An antibody at this site has to satisfy two kinds of chemistry at once. The target, a homeodomain-like domain-containing protein from Amnibacterium, presents a largely helical surface where a patch of small and hydrophobic residues adjoins a stretch crowded with glutamate, aspartate and arginine. Covering the patch can bury nonpolar surface, but covering the charges strips away water that the binder must replace with polar partners. All structures and binding outcomes here are computational predictions, and none rests on experimental measurement.

Target sequence: MSEGTERKRFERGVEALRQIPDPLRRLDAVRAAREELESLEAEAVRSARSEGATWKAIGALYGLSKQGAQQRFRASGVVREDG

Starting antibody Fv: VH: QVQLVQSGAEVKKPGSSVKVSCKASGGTFRNDGISWVRQAPGQGLEWMGWIIPELNLTNYAQKFQGRVIITADESSNTAYMELNSLKSEDTAVYYCAKQAIKYFKFTGSFRLLPADIWGQGTMVTVSS VL: DIVLTQTPLSLPVSLGDQASISCRSSQSLEYIFASPRLHWYLQKPGQSPKLLIYKTSNRYSGVPDRFSGSGSGTDFTLKISRVEAEDLGVYFCSQDDGLEGSTFGAGTKLELK

This is the structural model for those sequences.
């Protein structure tokens, strides 16, 4: 797919969230979407680390120090022990 | 790998109570959810409730509220399920099962992952 | 409570057949940006359930790739591309929201013809 097509699909998804009539249902859907994106972020960090990216390089994407990046991703399971 | 070992089979009379234990070995369940699920003979699975020891939190299925008590003893790495006022329809195999917890930093929420490690089951027979 | 209805209740097969098991929920499990929390377990005779598929289509660790899950909304499917003897038993779908409300289908018995 072209990049323009993927952007329009994403924008339709965001608009669908806005259009959920019940505010509590809308909040629940937004909460679930945020959780999914946090999971995707953790996966991306794990992939970057496995391919040799430094914590300094990862931190730079967020305006964080090396230690700040390590701390940010500790609780999402990237730094935490598996199992 | 964590293993869950349950207490042995029990025969109970109607109106009595049963308390089934579930001991974790090869690790701890402090940071996990422990669910209790039962299966009557020839029947499907029925969720009863869970405990999350780290959060000091329990949750019971509506059907069992008022009759079930789920506890954990972290020092012995053992969870317990007590079912009160037993009836013949409570005859079932009772399973404990472990659920990992995923914490989400930005929402401040958590989700239990599906049960991936199950105990061997404890047969509880309720008959007069 | 969300009711899960499995079909068929019994599925006779020959080894090597493709098998397909359906699970329908009484309410939509759909989220716009998240996979439905619809899971599949296998229970072999005399054993406890084993997790096969979680969140619709993710194979649990050690599960062979002949197992696949799919679906959306209220309609979900587990497929086995080539049934092996070790696959025989009762398959359950389940759903939850990650906090409470866990429910199970009645099961589908996969058995030899």
């Amino acid at each position: 797919m072209s990049e323009g097509t993927e952007r329009k699909r994403f924008e339709r998804g965001v608009e669908a969230l806005r259009q959920i009539p019940d505010p509590l249902r809308r909040l629940d859907a937004v909460r679930a979407a945020r959780e999914e994106l946090e999971s995707l972020e953790a996966e991306a960090v794990r992939s970057a680390r496995s391919e040799g990216a430094t914590w300094k390089a990862i931190g730079a994407l967020y305006g964080l120090s090396k230690q700040g990046a390590q701390q940010r991703f500790r609780a999402s399971g990237v730094v935490r022990e598996d199992g | 790998q964590v293993q869950l070992v349950q207490s042995g089979a029990e025969v109970k009379k109607p109106g009595s109570s049963v308390k089934v234990s579930c001991k974790a070995s090869g690790g701890t369940f402090r940071n996990d959810g422990i669910s209790w699920v039962r299966q009557a003979p020839g029947q499907g699975l029925e969720w009863m409730g869970w405990i999350i020891p780290e959060l000091n939190l329990t949750n019971y299925a509506q059907k069992f509220q008022g009759r079930v008590i789920i506890t954990a003893d972290e020092s012995s790495n053992t969870a317990y399920m007590e079912l009160n006022s037993l009836k013949s329809e409570d005859t079932a195999v009772y399973y404990c099962a472990k659920q990992a917890i995923k914490y989400f930093k930005f929402t401040g929420s958590f989700r239990l992952l599906p049960a991936d490690i199950w105990g061997q089951g404890t047969m509880v027979t309720v008959s007069s | 409570d969300i009711v899960l209805t499995q079909t068929p209740l019994s599925l006779p097969v020959s080894l090597g057949d493709q098998a397909s098991i359906s699970c329908r929920s009484s309410q939509s499990l759909e989220y716009i940006f998240a996979s439905p929390r619809l899971h599949w377990y296998l229970q072999k005779p005399g054993q406890s359930p084993k997790l096969l598929i979680y969140k619709t289509s993710n194979r649990y660790s050690g599960v062979p790739d002949r197992f696949s899950g799919s679906g959306s909304g209220t309609d979900f499917t587990l497929k086995i591309s080539r049934v092996e003897a070790e696959d025989l038993g009762v398959y359950f779908c389940s759903q939850d929201d990650g906090l409470e409300g866990s429910t199970f289908g009645a099961g589908t018995k996969l058995e030899l013809k």

Numbering runs sequentially along each chain, without a standard antibody scheme. Binder residues are marked heavy-chain or light-chain, and each mutant is compared with the parent sequence, meaning the best design up to that point.

At the start, heavy-chain CDR-H3 lies along the target's charged stretch around R31, R34, E35 and E38. Light-chain CDR-L1 covers target D28, A29 and A32 and the nonpolar patch around G13 and L17, while light-chain K55 forms a salt bridge with target E36.

Relative to the parent sequence, the mutant with heavy-chain L57T and light-chain Y31E is predicted to bind far worse. It cannot be placed reliably on the target, so its contacts are unknown. Heavy-chain L57, in CDR-H2, has no consistent contact to lose, whereas light-chain Y31 hydrogen-bonds to target D28 and rests against D28, A29 and A32. Swapping that ring for a carboxylate beside an aspartate is the likelier cause, though the replacements are not separated.

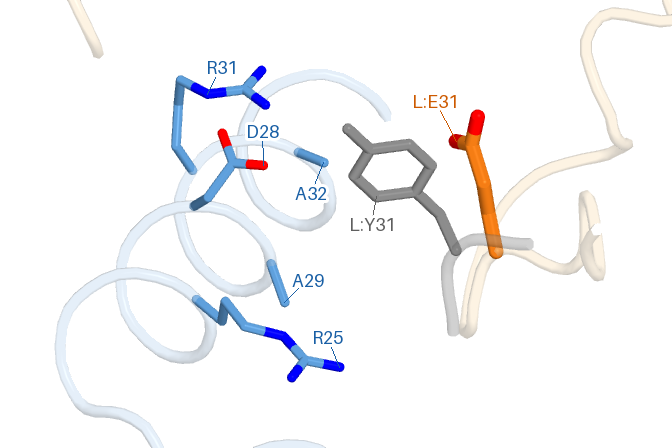
Light-chain Y31E near target D28, A29 and A32, with the old side chain gray, the new one orange and target residues blue. These views use one predicted model apiece and draw its polar contacts as dashes; the description keeps to bonds found in a majority of the models.

With heavy-chain F104Y and S109G, my prediction is that binding strengthens. The ring at heavy-chain 104 lies against target E35 and E38 both before and after. Glycine gives up the serine's hydrogen bond to E35, but heavy-chain T107 now packs against E35 and hydrogen-bonds to E38 through both backbone and side chain. A more flexible loop may be letting the threonine settle in. Both replacements enter the parent sequence.

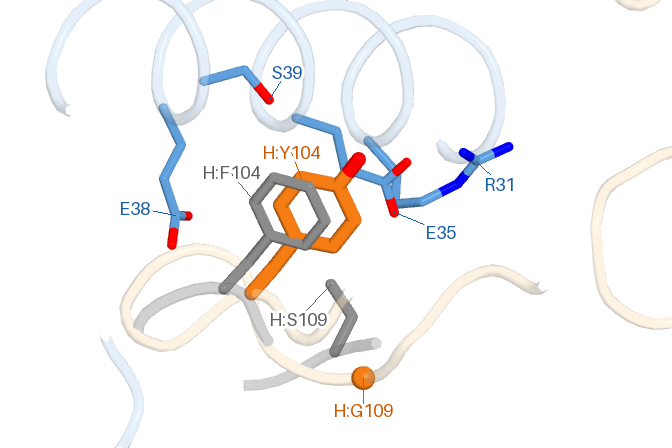
Heavy-chain F104Y and S109G beside target R31, E35, E38 and S39.

Light-chain I32T and A34V render the binder far less potent in the model. Threonine keeps the isoleucine's contacts with target G13 and L17 but loses A16, and it brings a hydroxyl to a nonpolar surface. Valine adds target A32 to the alanine's contact with E36. Further away, heavy-chain F106 loses its hold on target R34 and R72, suggesting that a disturbance in CDR-L1 spreads across the interface. Neither replacement is kept.

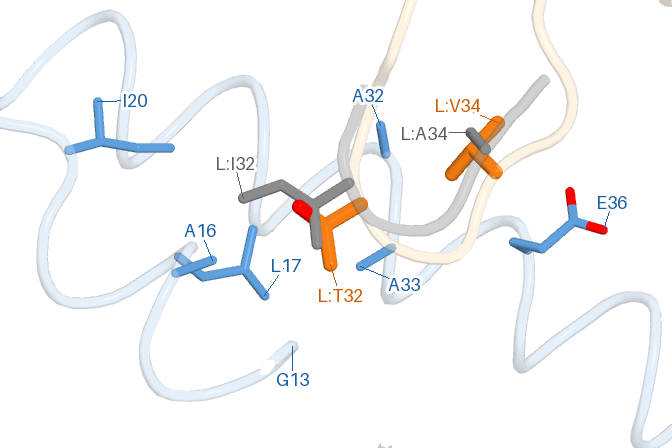
Light-chain I32T and A34V among target G13, A16, L17, A32 and E36.

The heavy-chain Y104F mutant comes out with no predicted gain or loss. Either ring covers target E35 and E38, and the disappearance of a contact between heavy-chain Y103 and target R80 has no evident cost. The hydroxyl therefore looks dispensable, which points to heavy-chain S109G as the source of the earlier improvement. The parent sequence retains tyrosine.

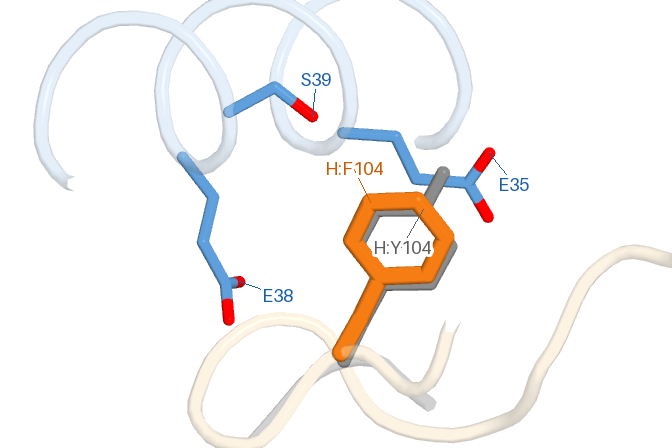
Heavy-chain Y104F next to target E35, E38 and S39.

If heavy-chain Y103F and Y104V are made, binding is expected to be poorer. Heavy-chain 103 leaves target R80 and only grazes E38, while the valine reaches E35 but no longer E38. Heavy-chain F106 also rearranges, losing its backbone hydrogen bond to target R34 and its packing against E38. Since the R80 contact has already proved expendable, I suspect that valine is too short to do the ring's job.

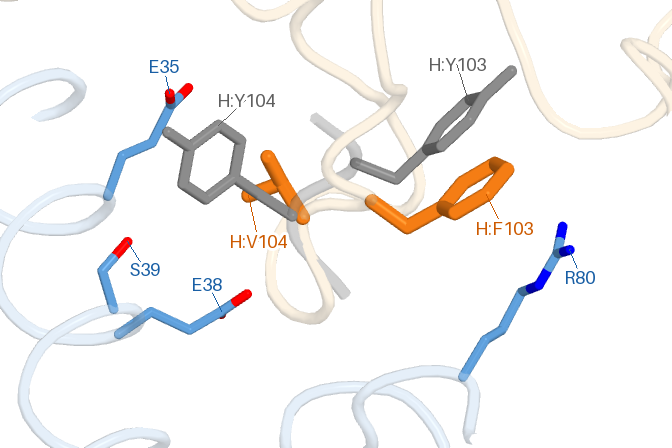
Heavy-chain Y103F and Y104V with target E35, E38, S39 and R80.

Compared with the parent sequence, heavy-chain K105P is predicted to bind better. The lysine hydrogen-bonds through its backbone to target E38 and also bonds to the backbone of Q71 and R72. Proline gives all of this up and sits against target A75 and S76, while heavy-chain Y103 again leaves R80. Its ring restricts the backbone, so a loop held nearer its bound shape, with a new nonpolar contact, may outweigh the lost hydrogen bonds. The proline is carried forward.

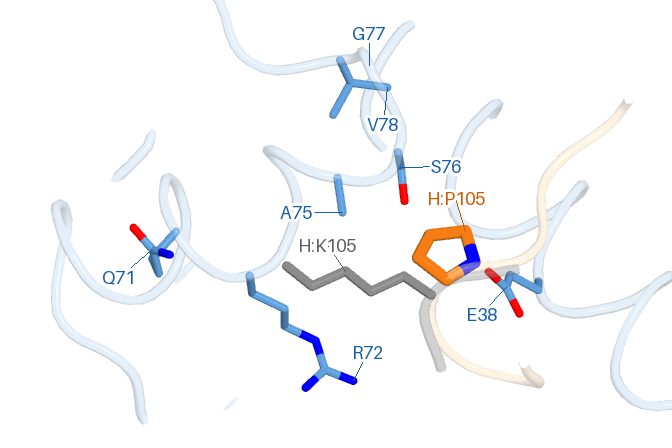
Heavy-chain K105P near target E38, Q71, R72, A75 and S76.

For light-chain I32L with A34H, my expectation is that binding weakens greatly. Leucine holds target A16 and L17 but loses G13, and histidine reaches A32 as well as E36. Between them, light-chain F33 slips off target F10 and V14. As with the earlier pair at these positions, a larger residue at light-chain 34 may be pushing the loop out of place, although the altered shape at 32 could equally be responsible.

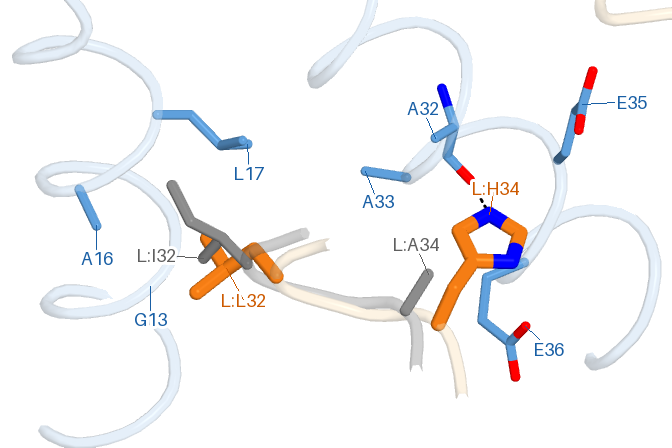
Light-chain I32L and A34H beside target G13, A16, L17, A32 and E36.

Heavy-chain Y104G and T107P make the binder far less potent by prediction. No dependable bound structure emerges, so the explanation has to come from the parent sequence. Glycine removes the ring that covers target E35 and E38, and proline has neither the backbone NH nor the hydroxyl that threonine can offer E38. Either loss could be serious.

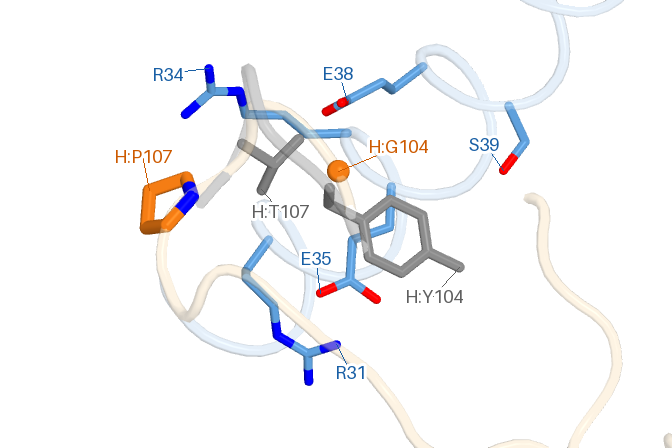
Heavy-chain Y104G and T107P, laid onto the earlier design's pose, with target R34, E35 and E38.

The heavy-chain Y104F mutant, now made alongside heavy-chain P105, is again computed to bind about the same. Phenylalanine covers target E35 and E38 just as tyrosine does, supporting the view that the ring does the work here. The parent sequence is unchanged.

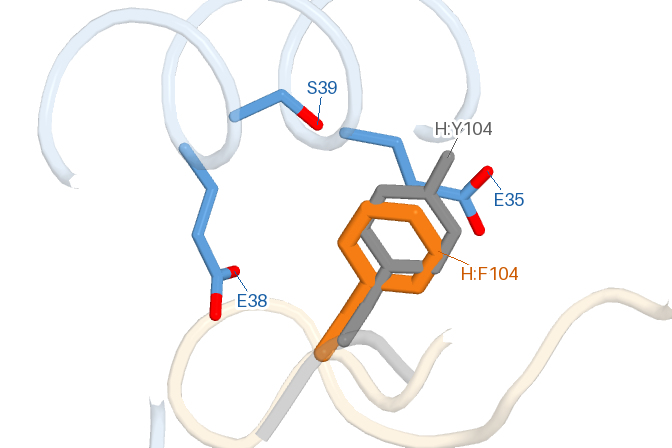
Heavy-chain Y104F against target E35, E38 and S39.

If heavy-chain K102R and F106W are introduced, predicted binding is poorer. Arginine turns a glancing contact with target S39 into a hydrogen bond. Tryptophan keeps the phenylalanine's backbone bonds to R34 and E38 and its packing against E38 and R72, and adds a bond to the R72 backbone. The contacts do not explain the decline, and they show that extra hydrogen bonds need not improve a design.

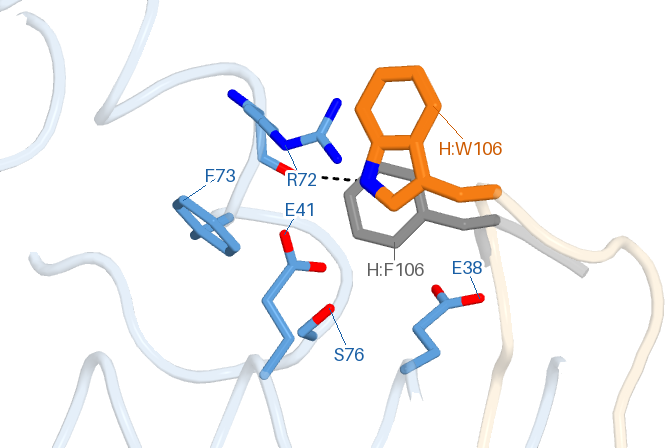
Heavy-chain F106W among target E38, E41, R72, F73 and S76.

Relative to the parent sequence, light-chain Y31T with F33I is modelled as binding far worse. Threonine loses the tyrosine's hydrogen bond to target D28 and only brushes L17, A29 and A32. The phenylalanine spans target F10, G13, V14, L17 and A33, of which isoleucine retains just L17 and A33. These shorter, branched side chains seem unable to cover the same surface, though the blame cannot be divided between them.

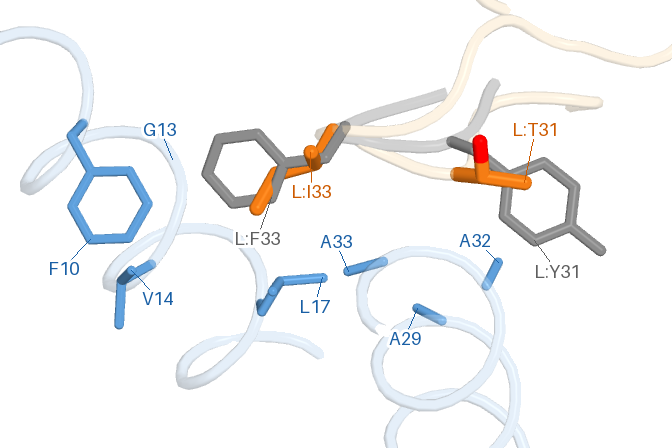
Light-chain Y31T and F33I near target F10, G13, V14, L17, A29, A32 and A33.

Given heavy-chain Y104F and T107A, my prediction is that binding weakens. The ring's contacts are unchanged, and Y104F alone is neutral in this same parent sequence, so T107A is the probable cause. Alanine still packs against target R34 and E35 and keeps the backbone bond to E38, but the side-chain hydrogen bond to E38 is gone. That hydroxyl appears to be a useful partner for the carboxylate.

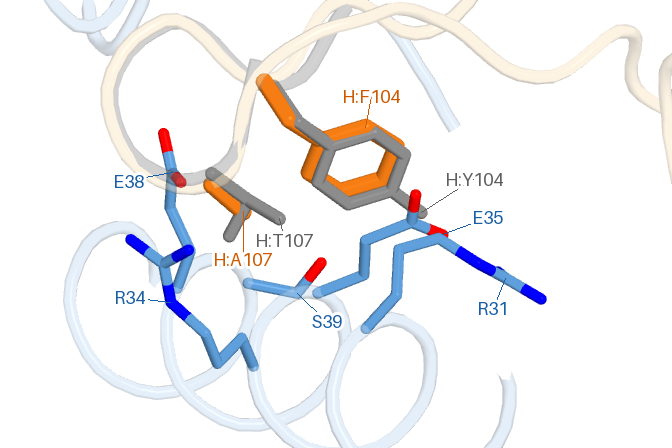
Heavy-chain Y104F and T107A beside target R34, E35, E38 and S39.

Heavy-chain F106D and light-chain A34L leave the binder with far lower predicted potency. Aspartate loses the packing against target R72 and the backbone bond to R34, and puts a negative charge close to E38 and E41, where repulsion is likely. Leucine adds a contact with target A32, while light-chain K55 loses its salt bridge to E36 and light-chain F33 loses V14. Both replacements offer a plausible route to the decline.

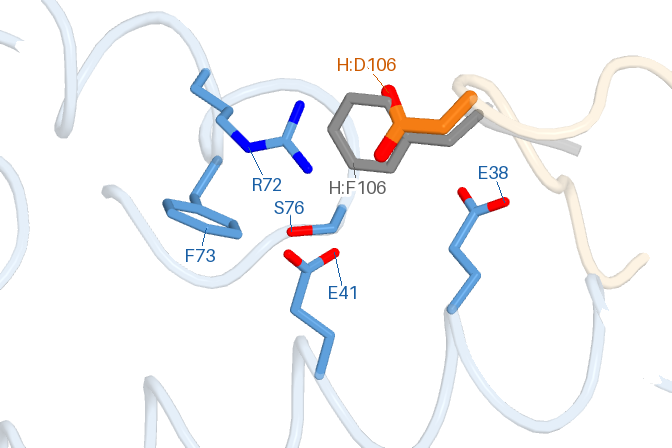
Heavy-chain F106D with target E38, E41, R72 and F73.

The light-chain F33L mutant is one to drop, as it is predicted to bind worse. Leucine retains only target G13, giving up F10, V14, L17 and A33. New contacts from light-chain I32 to target I20 and from light-chain A34 to target A32 do not make up the difference. This replacement stands alone, so it is good evidence that hydrophobicity is not enough and that the patch prefers a broad, flat ring.

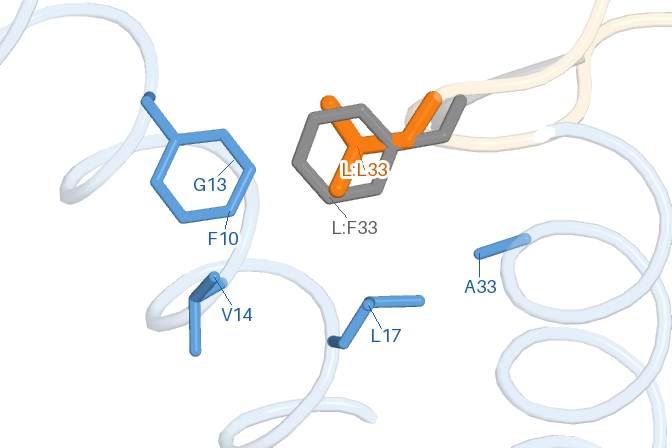
Light-chain F33L over target F10, G13, V14, L17 and A33.

If heavy-chain Y104K and light-chain Y31F are combined, binding is expected to be much poorer. The model finds no convincing way to seat this mutant. Lysine might seem suited to target E35 and E38, but it removes the ring that lies across them, while phenylalanine cannot make the tyrosine's hydrogen bond to D28. The result does not reveal which loss matters more.

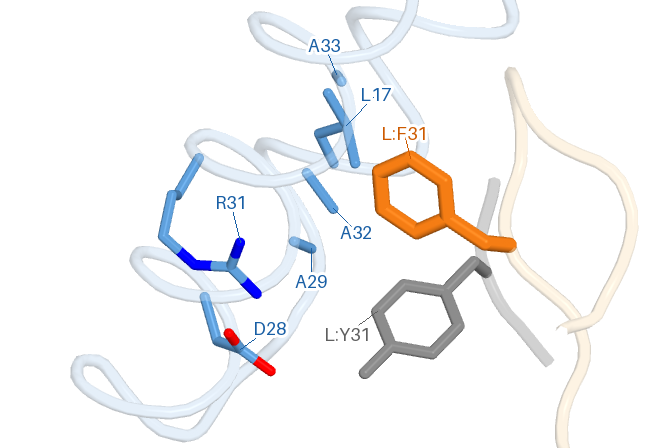
Light-chain Y31F near target D28, A29, R31 and A32.

Against the parent sequence, heavy-chain T107I with light-chain Y31Q is predicted to bind far worse. Again the bound arrangement is too uncertain to read. Isoleucine puts a hydrocarbon where threonine offers target E38 a hydroxyl. Glutamine could still hydrogen-bond to target D28, but it lacks the flat face that tyrosine lays on A29 and A32. Both may contribute.

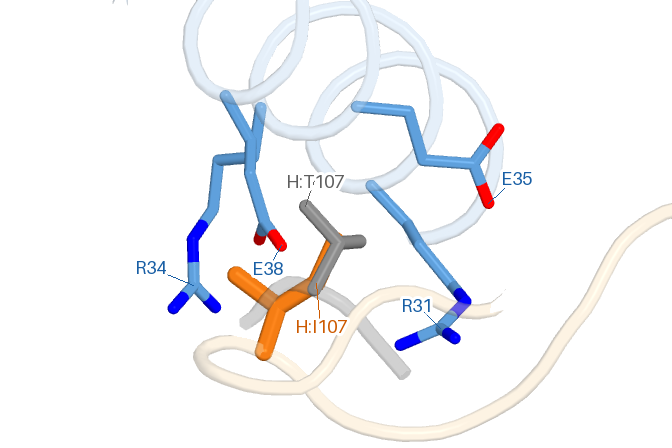
Heavy-chain T107I beside target R31, R34, E35 and E38.

With heavy-chain F106L and light-chain G98Q, my expectation is that binding strengthens. Leucine preserves the packing against target E38 and R72 and the backbone bond to E38, losing only the bond to R34. Glutamine reaches target D28, where glycine has no lasting contact, and more of CDR-L3 engages. Light-chain L99 meets target L24, and light-chain D97 forms a salt bridge with R25, despite also approaching the like-charged D28. This wider footprint may explain the gain, but neither replacement is tested alone. Both are kept.

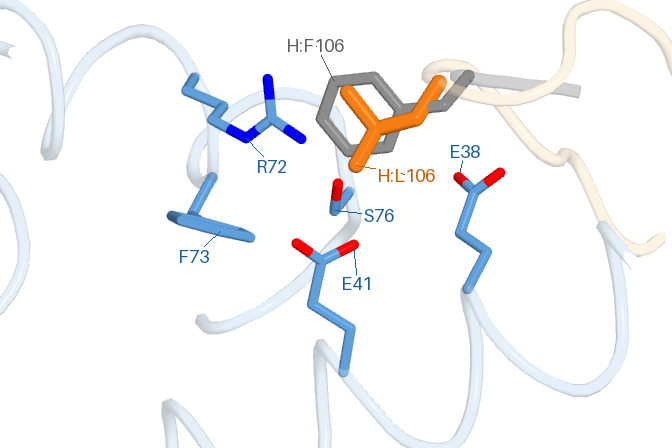
Heavy-chain F106L among target E38, E41, R72, F73 and S76.

That mutant is the best design overall, carrying heavy-chain F104Y, K105P, F106L and S109G and light-chain G98Q. It is predicted to bind far better than the starting antibody, with a confidently modelled interface.

Final antibody Fv: VH: QVQLVQSGAEVKKPGSSVKVSCKASGGTFRNDGISWVRQAPGQGLEWMGWIIPELNLTNYAQKFQGRVIITADESSNTAYMELNSLKSEDTAVYYCAKQAIKYYPLTGGFRLLPADIWGQGTMVTVSS VL: DIVLTQTPLSLPVSLGDQASISCRSSQSLEYIFASPRLHWYLQKPGQSPKLLIYKTSNRYSGVPDRFSGSGSGTDFTLKISRVEAEDLGVYFCSQDDQLEGSTFGAGTKLELK

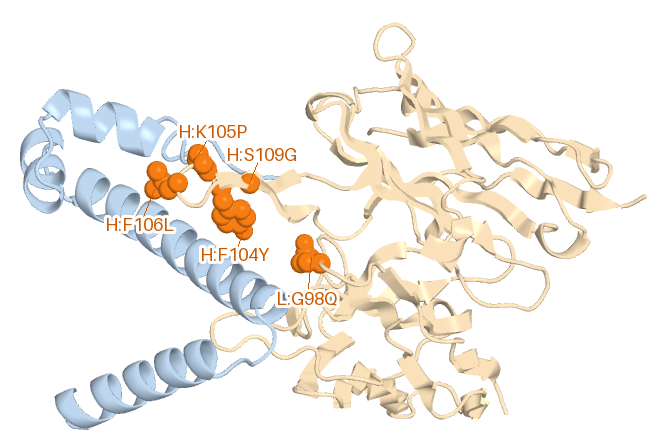
The whole final complex, with the target pale blue, the binder pale orange and side chains that differ from the start shown as orange spheres.

On the target's nonpolar patch, the predictions favor phenylalanine at light-chain 33, flanked by isoleucine at 32 and a small alanine at 34, with tyrosine at light-chain 31 covering target A29 and A32 and bonding to D28. Only the phenylalanine is tested singly, but every mutant that alters the other positions fares much worse. Beside them, the favored design has glutamine at light-chain 98, light-chain L99 against target L24, and light-chain D97 and E100 paired with target R25.

Along the charged stretch, the predictions favor phenylalanine or tyrosine at heavy-chain 104 over target E35 and E38, a threonine hydroxyl at heavy-chain 107 for E38, and leucine or phenylalanine at heavy-chain 106 against E38 and R72. Proline at heavy-chain 105 and glycine at 109 appear to shape the loop well, and heavy-chain R111 supplies a salt bridge to target E35. They argue against shrinking the rings at light-chain 31 and 33 or heavy-chain 104, enlarging light-chain 34, removing the hydroxyl at heavy-chain 107, or placing acids at light-chain 31 or heavy-chain 106, beside the target's own carboxylates.